Minibinder design against a Rhodothermus marinus DUF488 domain-containing protein

The target was the DUF488 domain-containing protein from Rhodothermus marinus.

Target sequence: MVEQIFTIGVYGRDEESFFTALTQNKIDTFCDIRQRRGVRGRAYRFVNKNYLCQKLKALGIRYVHLKRLAPTKELRAIQQAADRKKSILKRQRTSLAPDFVESYKQVCLSGISPADIFRELPEDAKRIVFFCVEKDPRACHRSILTDWIQQKENIPVVHL

Starting minibinder: QSAREELEADLKEEEENLEDAYEDARDQYINLLLMRSELRAKNKASSKKKIKEVEQDMKEQKRQFAVEIKDIRKEILRLRRALQ

Folding the sequences together gives this model.
């Protein structure tokens, strides 16, 4: 049964600090909620699918790709339009537009429960992390997801 | 599932990633062009700094896109060679 939820981003971290954060917090299951499992640039290649999966396996951390929890192209367009109205660049974003938040809940979370998500994990998953690339969880769908879980389940969340 | 079937599935995923990367880059660039156009229409001194930030982001997005496409194409080539 899941006992502790974490979130983590990669921007602003190097490889050592990223994987140390996972092992120091005794994370046993890594939940990738990205649409595409690669990042731009050499500095963050350690979270590209092949290397990431191999590294996690070597650390004894199970990997699950929960693609259904990634925002669709249409959802991302809602946030892009809201950013443009405020003249905010994506890298300057510190919060998500209310229309994006509501649409994400409707498209990605409607009709399921946290138990449905946990059923996709190993049965002995206890300390899980939701991963997307953004530095600030407030600018990322991972915060919407974990807030929604906390409203339905009494599971603590730590944003790493 | 056979090793060949895994390679074929990986290749299909990377081909889709390539198409998605081009679409995302186009959408992102159009969004920046629209933002710059709207800022120019306001014709305010405060907009001049934001316009420069948008133009800097356009350059950075082009650089990041070039790296991403190169990486995806390299992986596609690797997978195609493995399937020969």
């Amino acid at each position: 049964m899941v006992e502790q939820i974490f979130t983590i981003g990669v921007y602003g971290r190097d490889e050592e600090s990223f994987f140390t954060a996972l092992t120091q917090n005794k994370i046993d299951t890594f939940c990738d909620i990205r649409q595409r499992r690669g990042v731009r640039g050499r500095a963050y290649r350690f979270v590209n699918k092949n290397y990431l999966c191999q590294k996690l396996k070597a650390l004894g951390i199970r990997y699950v790709h929960l693609k259904r929890l990634a925002p669709t192209k249409e959802l991302r367009a809602i946030q892009q339009a809201a950013d443009r109205k405020k003249s905010i660049l994506k890298r300057q974003r510190t919060s998500l537009a209310p229309d994006f938040v509501e649409s994400y809940k409707q498209v990605c979370l409607s009709g399921i429960s946290p138990a449905d998500i946990f059923r996709e994990l190993p049965e002995d998953a206890k300390r899980i992390v939701f991963f997307c690339v953004e530095k600030d969880p407030r600018a990322c769908h991972r915060s919407i997801l974990t807030d929604w879980i906390q409203q339905k389940e009494n599971i603590p969340v730590v944003h790493l | 599932q056979s090793a060949r079937e895994e390679l074929e599935a990986d290749l299909k995923e990377e081909e889709e990633n390539l198409e998605d990367a081009y679409e995302d880059a186009r959408d992102q660039y159009i969004n920046l062009l629209l933002m710059r156009s709207e800022l120019r229409a306001k014709n305010k001194a405060s907009s001049k700094k934001k316009i420069k930030e948008v133009e800097q982001d356009m350059k950075e997005q082009k650089r990041q896109f070039a790296v991403e496409i190169k990486d995806i194409r390299k992986e596609i080539l690797r997978l195609r060679r493995a399937l020969q």

All structures and binding changes described here are computed predictions, not experimental observations.

Round 1 made the swap Q64→E in the binder's second helix, and predicted affinity was essentially unchanged. The glutamine had rested against target R40. The glutamate did the same and also touched target G41, but its new charge formed no salt bridge with the arginine. The starting design remained the reference, the best design so far.

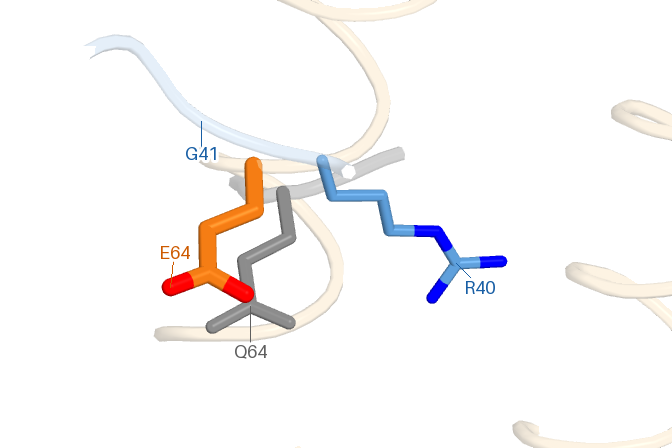
Binder swap Q64→E beside target R40 and G41, with the old side chain in gray, the new one in orange and target residues in blue. Each close-up shows one of several predicted models, with close polar atoms joined by dashes; the text follows the consensus of the predictions, so the two can differ.

Round 2 tried N31→Q in the first helix, with no appreciable predicted gain or loss. Either amide hydrogen-bonded to target R84, which may explain the tie. The longer glutamine also leaned on target Q80, to no evident benefit, and N31 stayed.

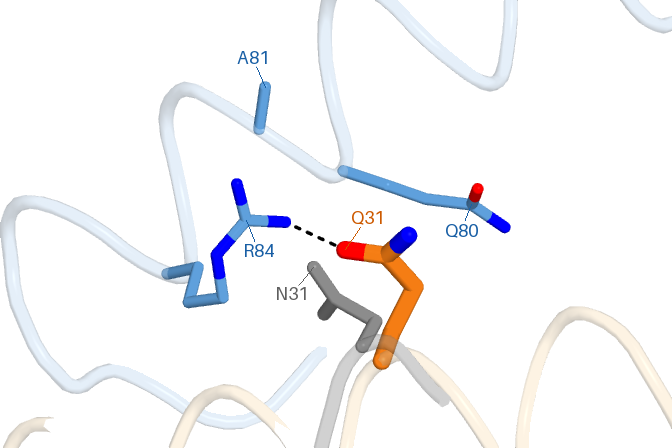
Binder swap N31→Q with target Q80, A81 and R84.

In round 3, E23→V in the first helix left predicted affinity about level. The glutamate had formed a salt bridge with target K73, which valine only grazed. That bridge apparently contributed little, as is common for exposed charge pairs that compete with water. The reference did not change.

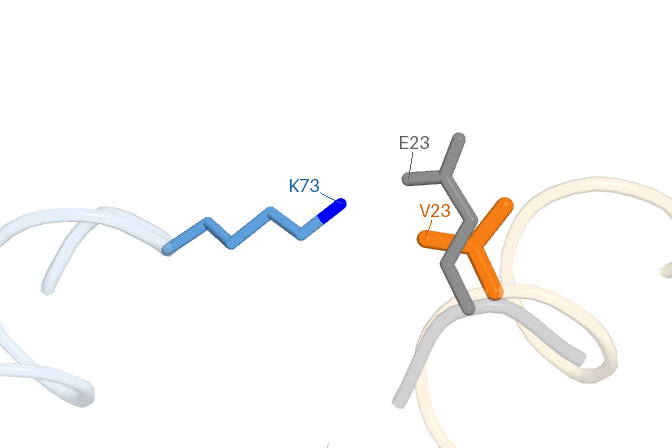
Binder swap E23→V next to target K73.

Round 4 combined L34→E in the first helix with E68→Q in the second, for a predicted loss. Position 34 kept its contact with target R84 and added a salt bridge to it, while binder N31 lost its hydrogen bond to that arginine. E68 had formed salt bridges with target R36 and R40; the neutral glutamine only lay against R40 and hydrogen-bonded to it. Removing a charge from this basic patch was a plausible cause, though the effects of the swaps could not be separated. Neither was kept.

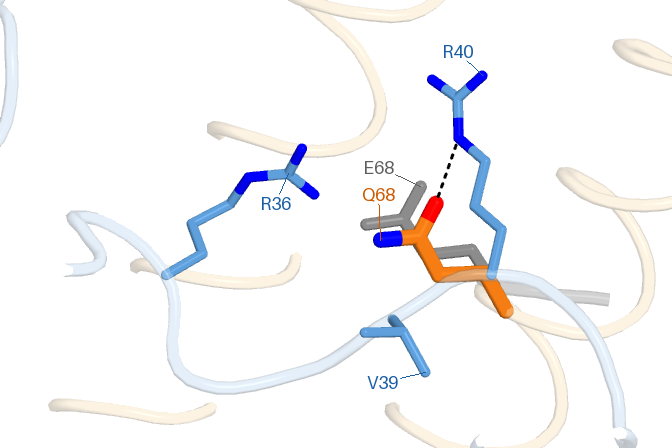
Binder swap E68→Q with target R36, V39 and R40.

Round 5 introduced E23→D, which was expected to enhance affinity. The shorter aspartate preserved the salt bridge to target K73 and also sat snugly against the lysine. Further along the helix, binder D20 gained bridges to target R36 and R76, and binder E16 to target K67, although binder E13 lost its bridge to target K49. Since valine had been tolerated here, the benefit may have come from the helix settling differently more than from the K73 pairing. This design became the reference.

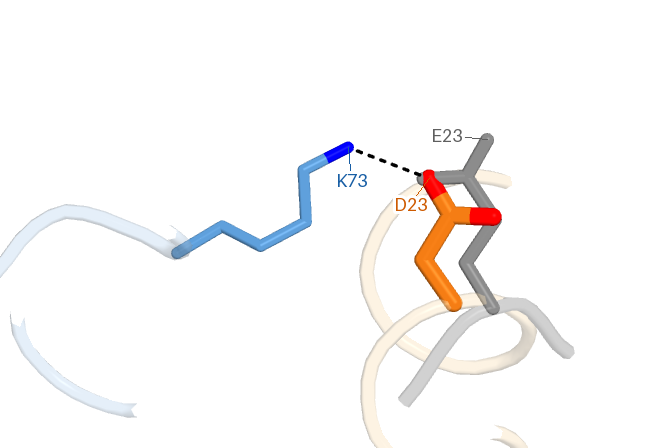
Binder swap E23→D next to target K73.

Round 6 paired A21→Q in the first helix with F65→D in the second, and predicted affinity was much lower. The small alanine had fitted against target R36, whereas glutamine lost that contact and only brushed target R40. F65 had made no consistent target contact, and the aspartate formed a salt bridge with R40. The recent bridges from binder E16 to target K67 and binder D20 to target R76 disappeared. Crowding at position 21 or loss of a hydrophobic group at 65 could have been responsible, and both swaps were dropped.

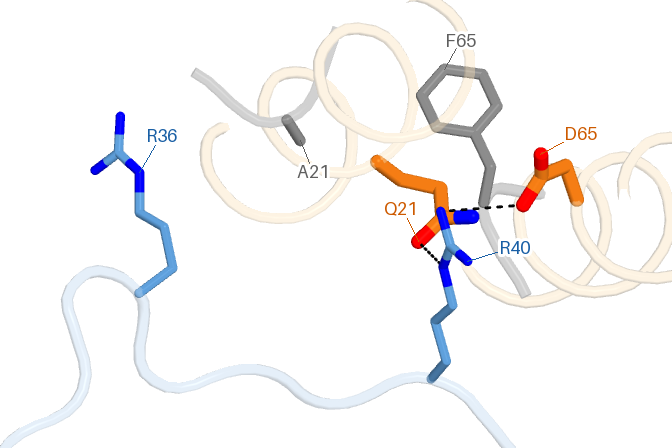
Binder swaps A21→Q and F65→D with target R36 and R40.

In round 7, N17→D in the first helix and V67→Y in the second together gave a predicted gain. Position 17 stayed against target R36 and, now charged, bridged to target K67. Binder V67 had touched G41 and R42 in a target loop, and the broad tyrosine ring extended that contact to target V39. Nearby charge pairs rearranged, with binder E13 replacing E16 at target K67 and binder E14 replacing D10 at target K49. Either swap could have helped, and both entered the reference.

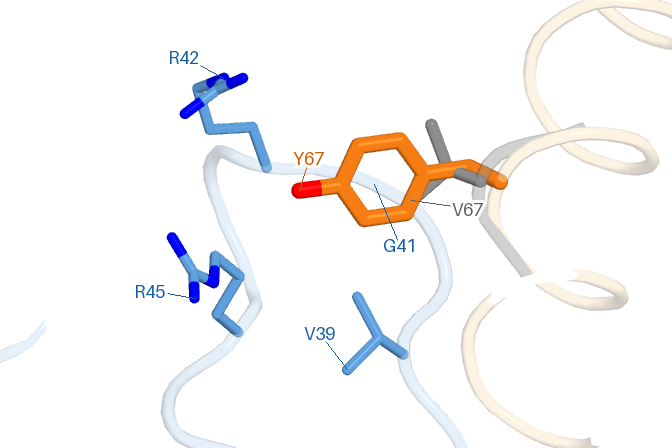
Binder swap V67→Y with target V39, G41, R42 and R45.

Round 8 tested E68→D and produced a large predicted loss. The charge was the same, but the shorter side chain no longer bridged to target R36 or R40. It instead touched target V39 and hydrogen-bonded to the backbone of target G41. Binder E13 and D17 also lost their bridges to target K67, suggesting that glutamate's reach helped seat the wider interface. E68 was retained.

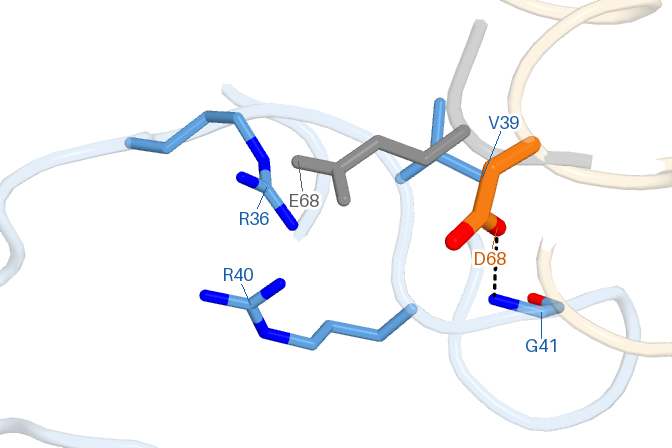
Binder swap E68→D with target R36, V39, R40 and G41.

With Y67→I in round 9, predicted affinity fell sharply. Tyrosine had covered target V39, G41 and R42, while isoleucine made only a glancing contact with R42. The bridges to target K67 were lost, as was the one from binder D20 to target R36. A flat ring probably suited this glycine-containing loop better than a compact, branched side chain, and Y67 stayed.

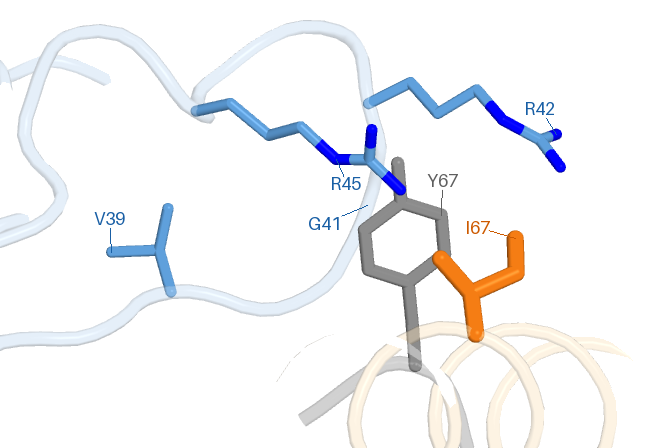
Binder swap Y67→I with target V39, G41, R42 and R45.

Round 10 made D27→A in the first helix, and the predicted effect was negligible. The aspartate had been only marginally in contact with target K73 and Q80, and alanine just skimmed Q80, so there was seemingly little to lose. The reference kept D27.

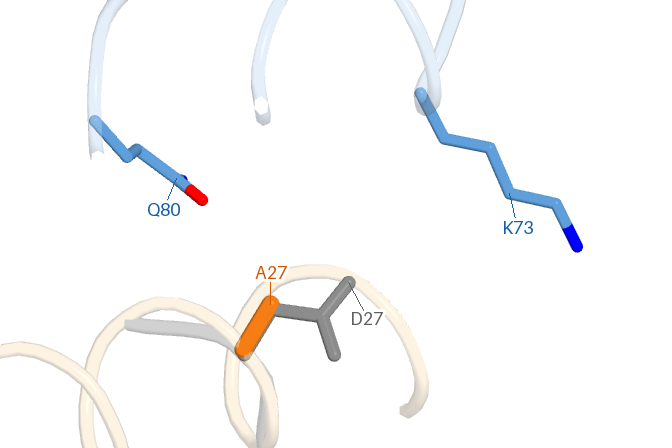
Binder swap D27→A with target K73 and Q80.

Round 11 tried D27→E at the same position, a swap expected to reduce affinity greatly. The longer side chain pressed against target K73 and formed a salt bridge with target R76. However, binder E13 and D17 lost their bridges to target K67, and D17 paired with target R36 instead. Given that alanine had been tolerated, the extra length may have pulled the helix out of a better arrangement. The swap was discarded.

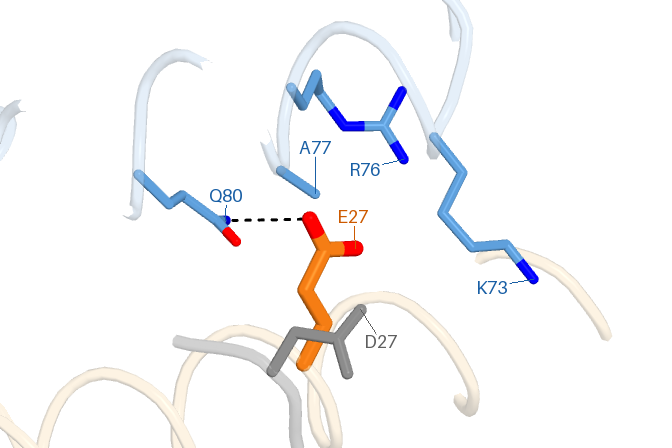
Binder swap D27→E with target K73, R76, A77 and Q80.

In round 12, predicted affinity was higher with F65→H. Where phenylalanine had not steadily engaged the target, histidine lay against target R40 and hydrogen-bonded to it. Binder Q61 also gained a hydrogen bond to R40, and binder E68 came into contact with target V39. Histidine may have suited the site by keeping a ring while adding a polar group, whereas the aspartate tried alongside A21→Q had offered charge without a ring. H65 was carried into the new reference.

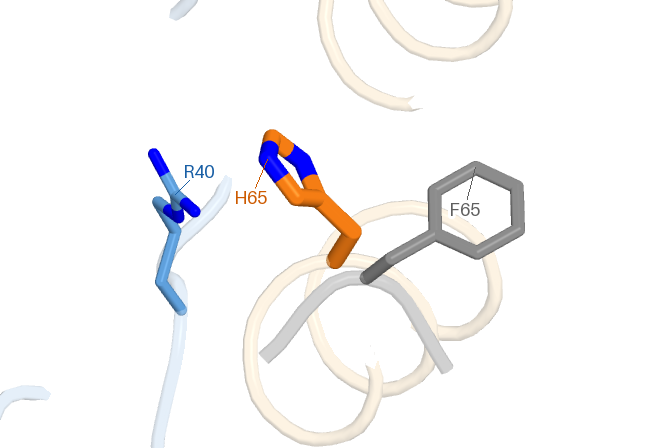
Binder swap F65→H next to target R40.

Round 13 made I72→Q in the second helix, resulting in a predicted loss. Both side chains lay at the very edge of target R36, so direct contacts did not explain it. Binder Q61 and H65 lost their hydrogen bonds to target R40, hinting that isoleucine helped hold the binder's helices in position. I72 was kept.

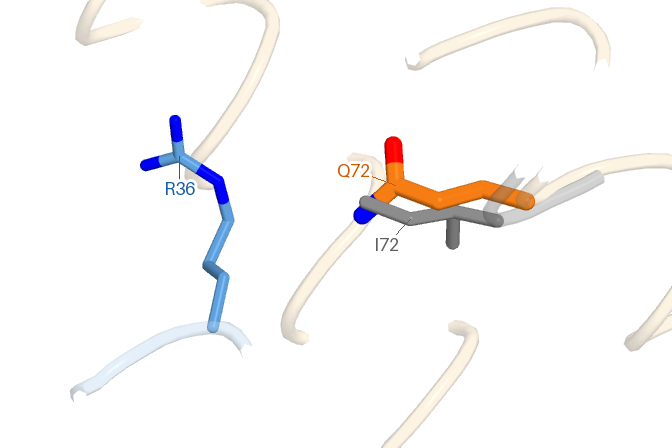
Binder swap I72→Q near target R36.

Round 14 reversed a charge in the first helix with E38→K, and predicted affinity hardly moved. Glutamate had lain along target R84 and bridged to it, while lysine scarcely reached target R84 or K85. Binder H65 also lost contact with target R40, but binder D24 and E68 formed bridges to that arginine, possibly compensating. The E38 bridge appeared dispensable, although the reference stayed as it was.

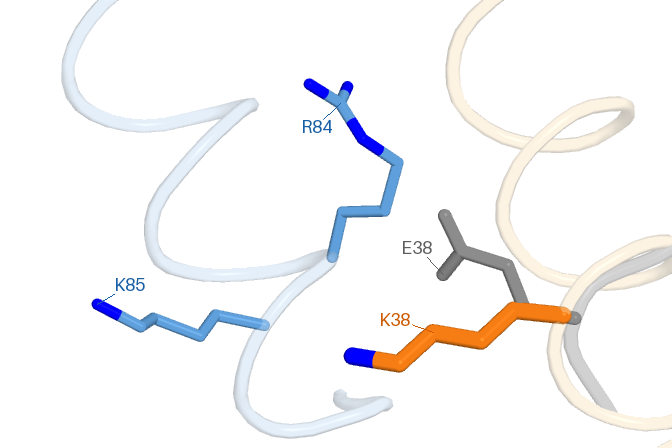
Binder swap E38→K with target R84 and K85.

Round 15 restored the starting residue with D23→E, for no clear predicted change. The salt bridge to target K73 survived, and only the close fit against the lysine was lost. Aspartate's advantage in round 5 thus seemed to depend on the surrounding sequence, which had since changed. D23 remained in the reference.

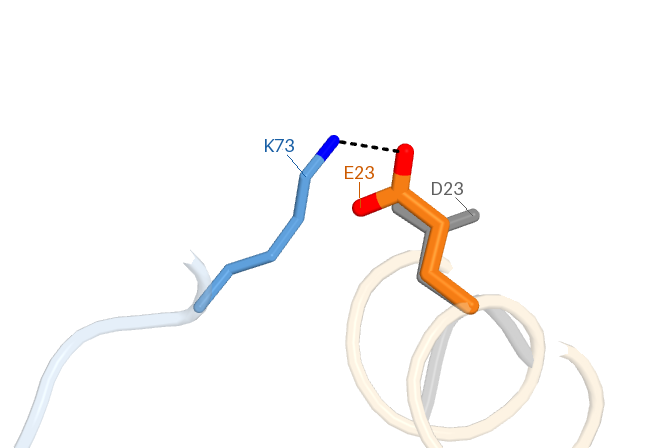
Binder swap D23→E next to target K73.

In round 16, E68→A was expected to reduce affinity. The glutamate had bridged to target R36 and nestled against target V39 and R40; alanine kept only a faint contact with V39. Binder D24 no longer fitted closely against target R36 and R76, and binder E13 lost its bridge to target K67. This again suggested that E68 supported contacts beyond its own, and it was retained.

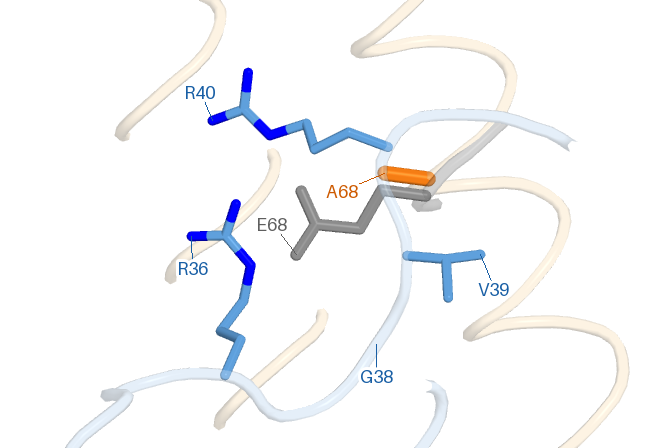
Binder swap E68→A with target R36, G38, V39 and R40.

Round 17 combined L39→V in the first helix with E68→D, and the predicted loss was large. Leucine and valine alike only grazed target S87. The aspartate touched and bridged to target R40 but lost target R36 and V39, and binder D24 and E13 gave up the same contacts as with alanine. Round 8 made E68→D the likelier cause. Every replacement of E68 had lost the R36 bridge, but aspartate designs fared worse than the alanine one, so a misplaced charge may have added its own cost. Neither swap was adopted.

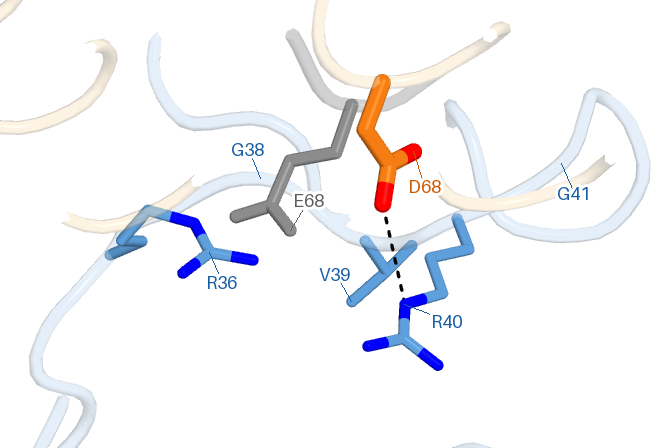
Binder swap E68→D with target R36, G38, V39, R40 and G41.

The best design overall was the round 12 reference, carrying N17→D, E23→D, F65→H and V67→Y. Its predicted affinity was far higher than the starting design's, and its interface was modelled with confidence.

Final minibinder: QSAREELEADLKEEEEDLEDAYDDARDQYINLLLMRSELRAKNKASSKKKIKEVEQDMKEQKRQHAYEIKDIRKEILRLRRALQ

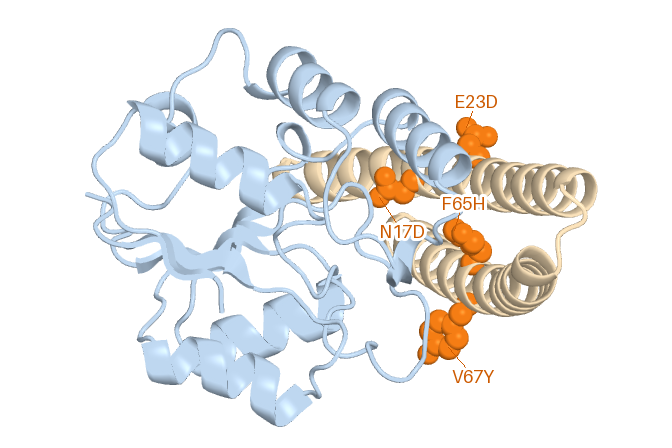
The final complex, with the target in pale blue, the binder in pale orange and side chains that differ from the start as orange spheres.

The predictions favored an acidic binder face with side chains of the right length for this basic target. The clearest preferences lay along the target loop from R36 to R42. There the binder did best with glutamate at 68 to reach target R36, tyrosine at 67 to cover the loop, and histidine at 65 against target R40. Isoleucine was preferred to glutamine at binder position 72 despite little direct contact.

On the first helix, the favored design placed binder E13 and D17 at target K67, and binder D20 and D24 at target R36 and R76, with the small binder A21 against R36. Loss of the K67 bridges accompanied several predicted losses, though these residues were not tested singly. Binder N31, L34 and M35 met target R84, while binder K50, E53 and D57 engaged the target stretch from S87 to Q92; their individual importance was not established. Binder positions 23, 31, 38 and 64 tolerated the alternatives tried, with aspartate at 23 helping in one background.

The predictions argued against shortening or neutralizing binder E68, replacing Y67 with isoleucine, lengthening D27 to glutamate, or combining A21→Q with F65→D. Extra salt bridges did not reliably raise predicted affinity, and the favored swaps were those that complemented the target while leaving the wider network of contacts largely in place.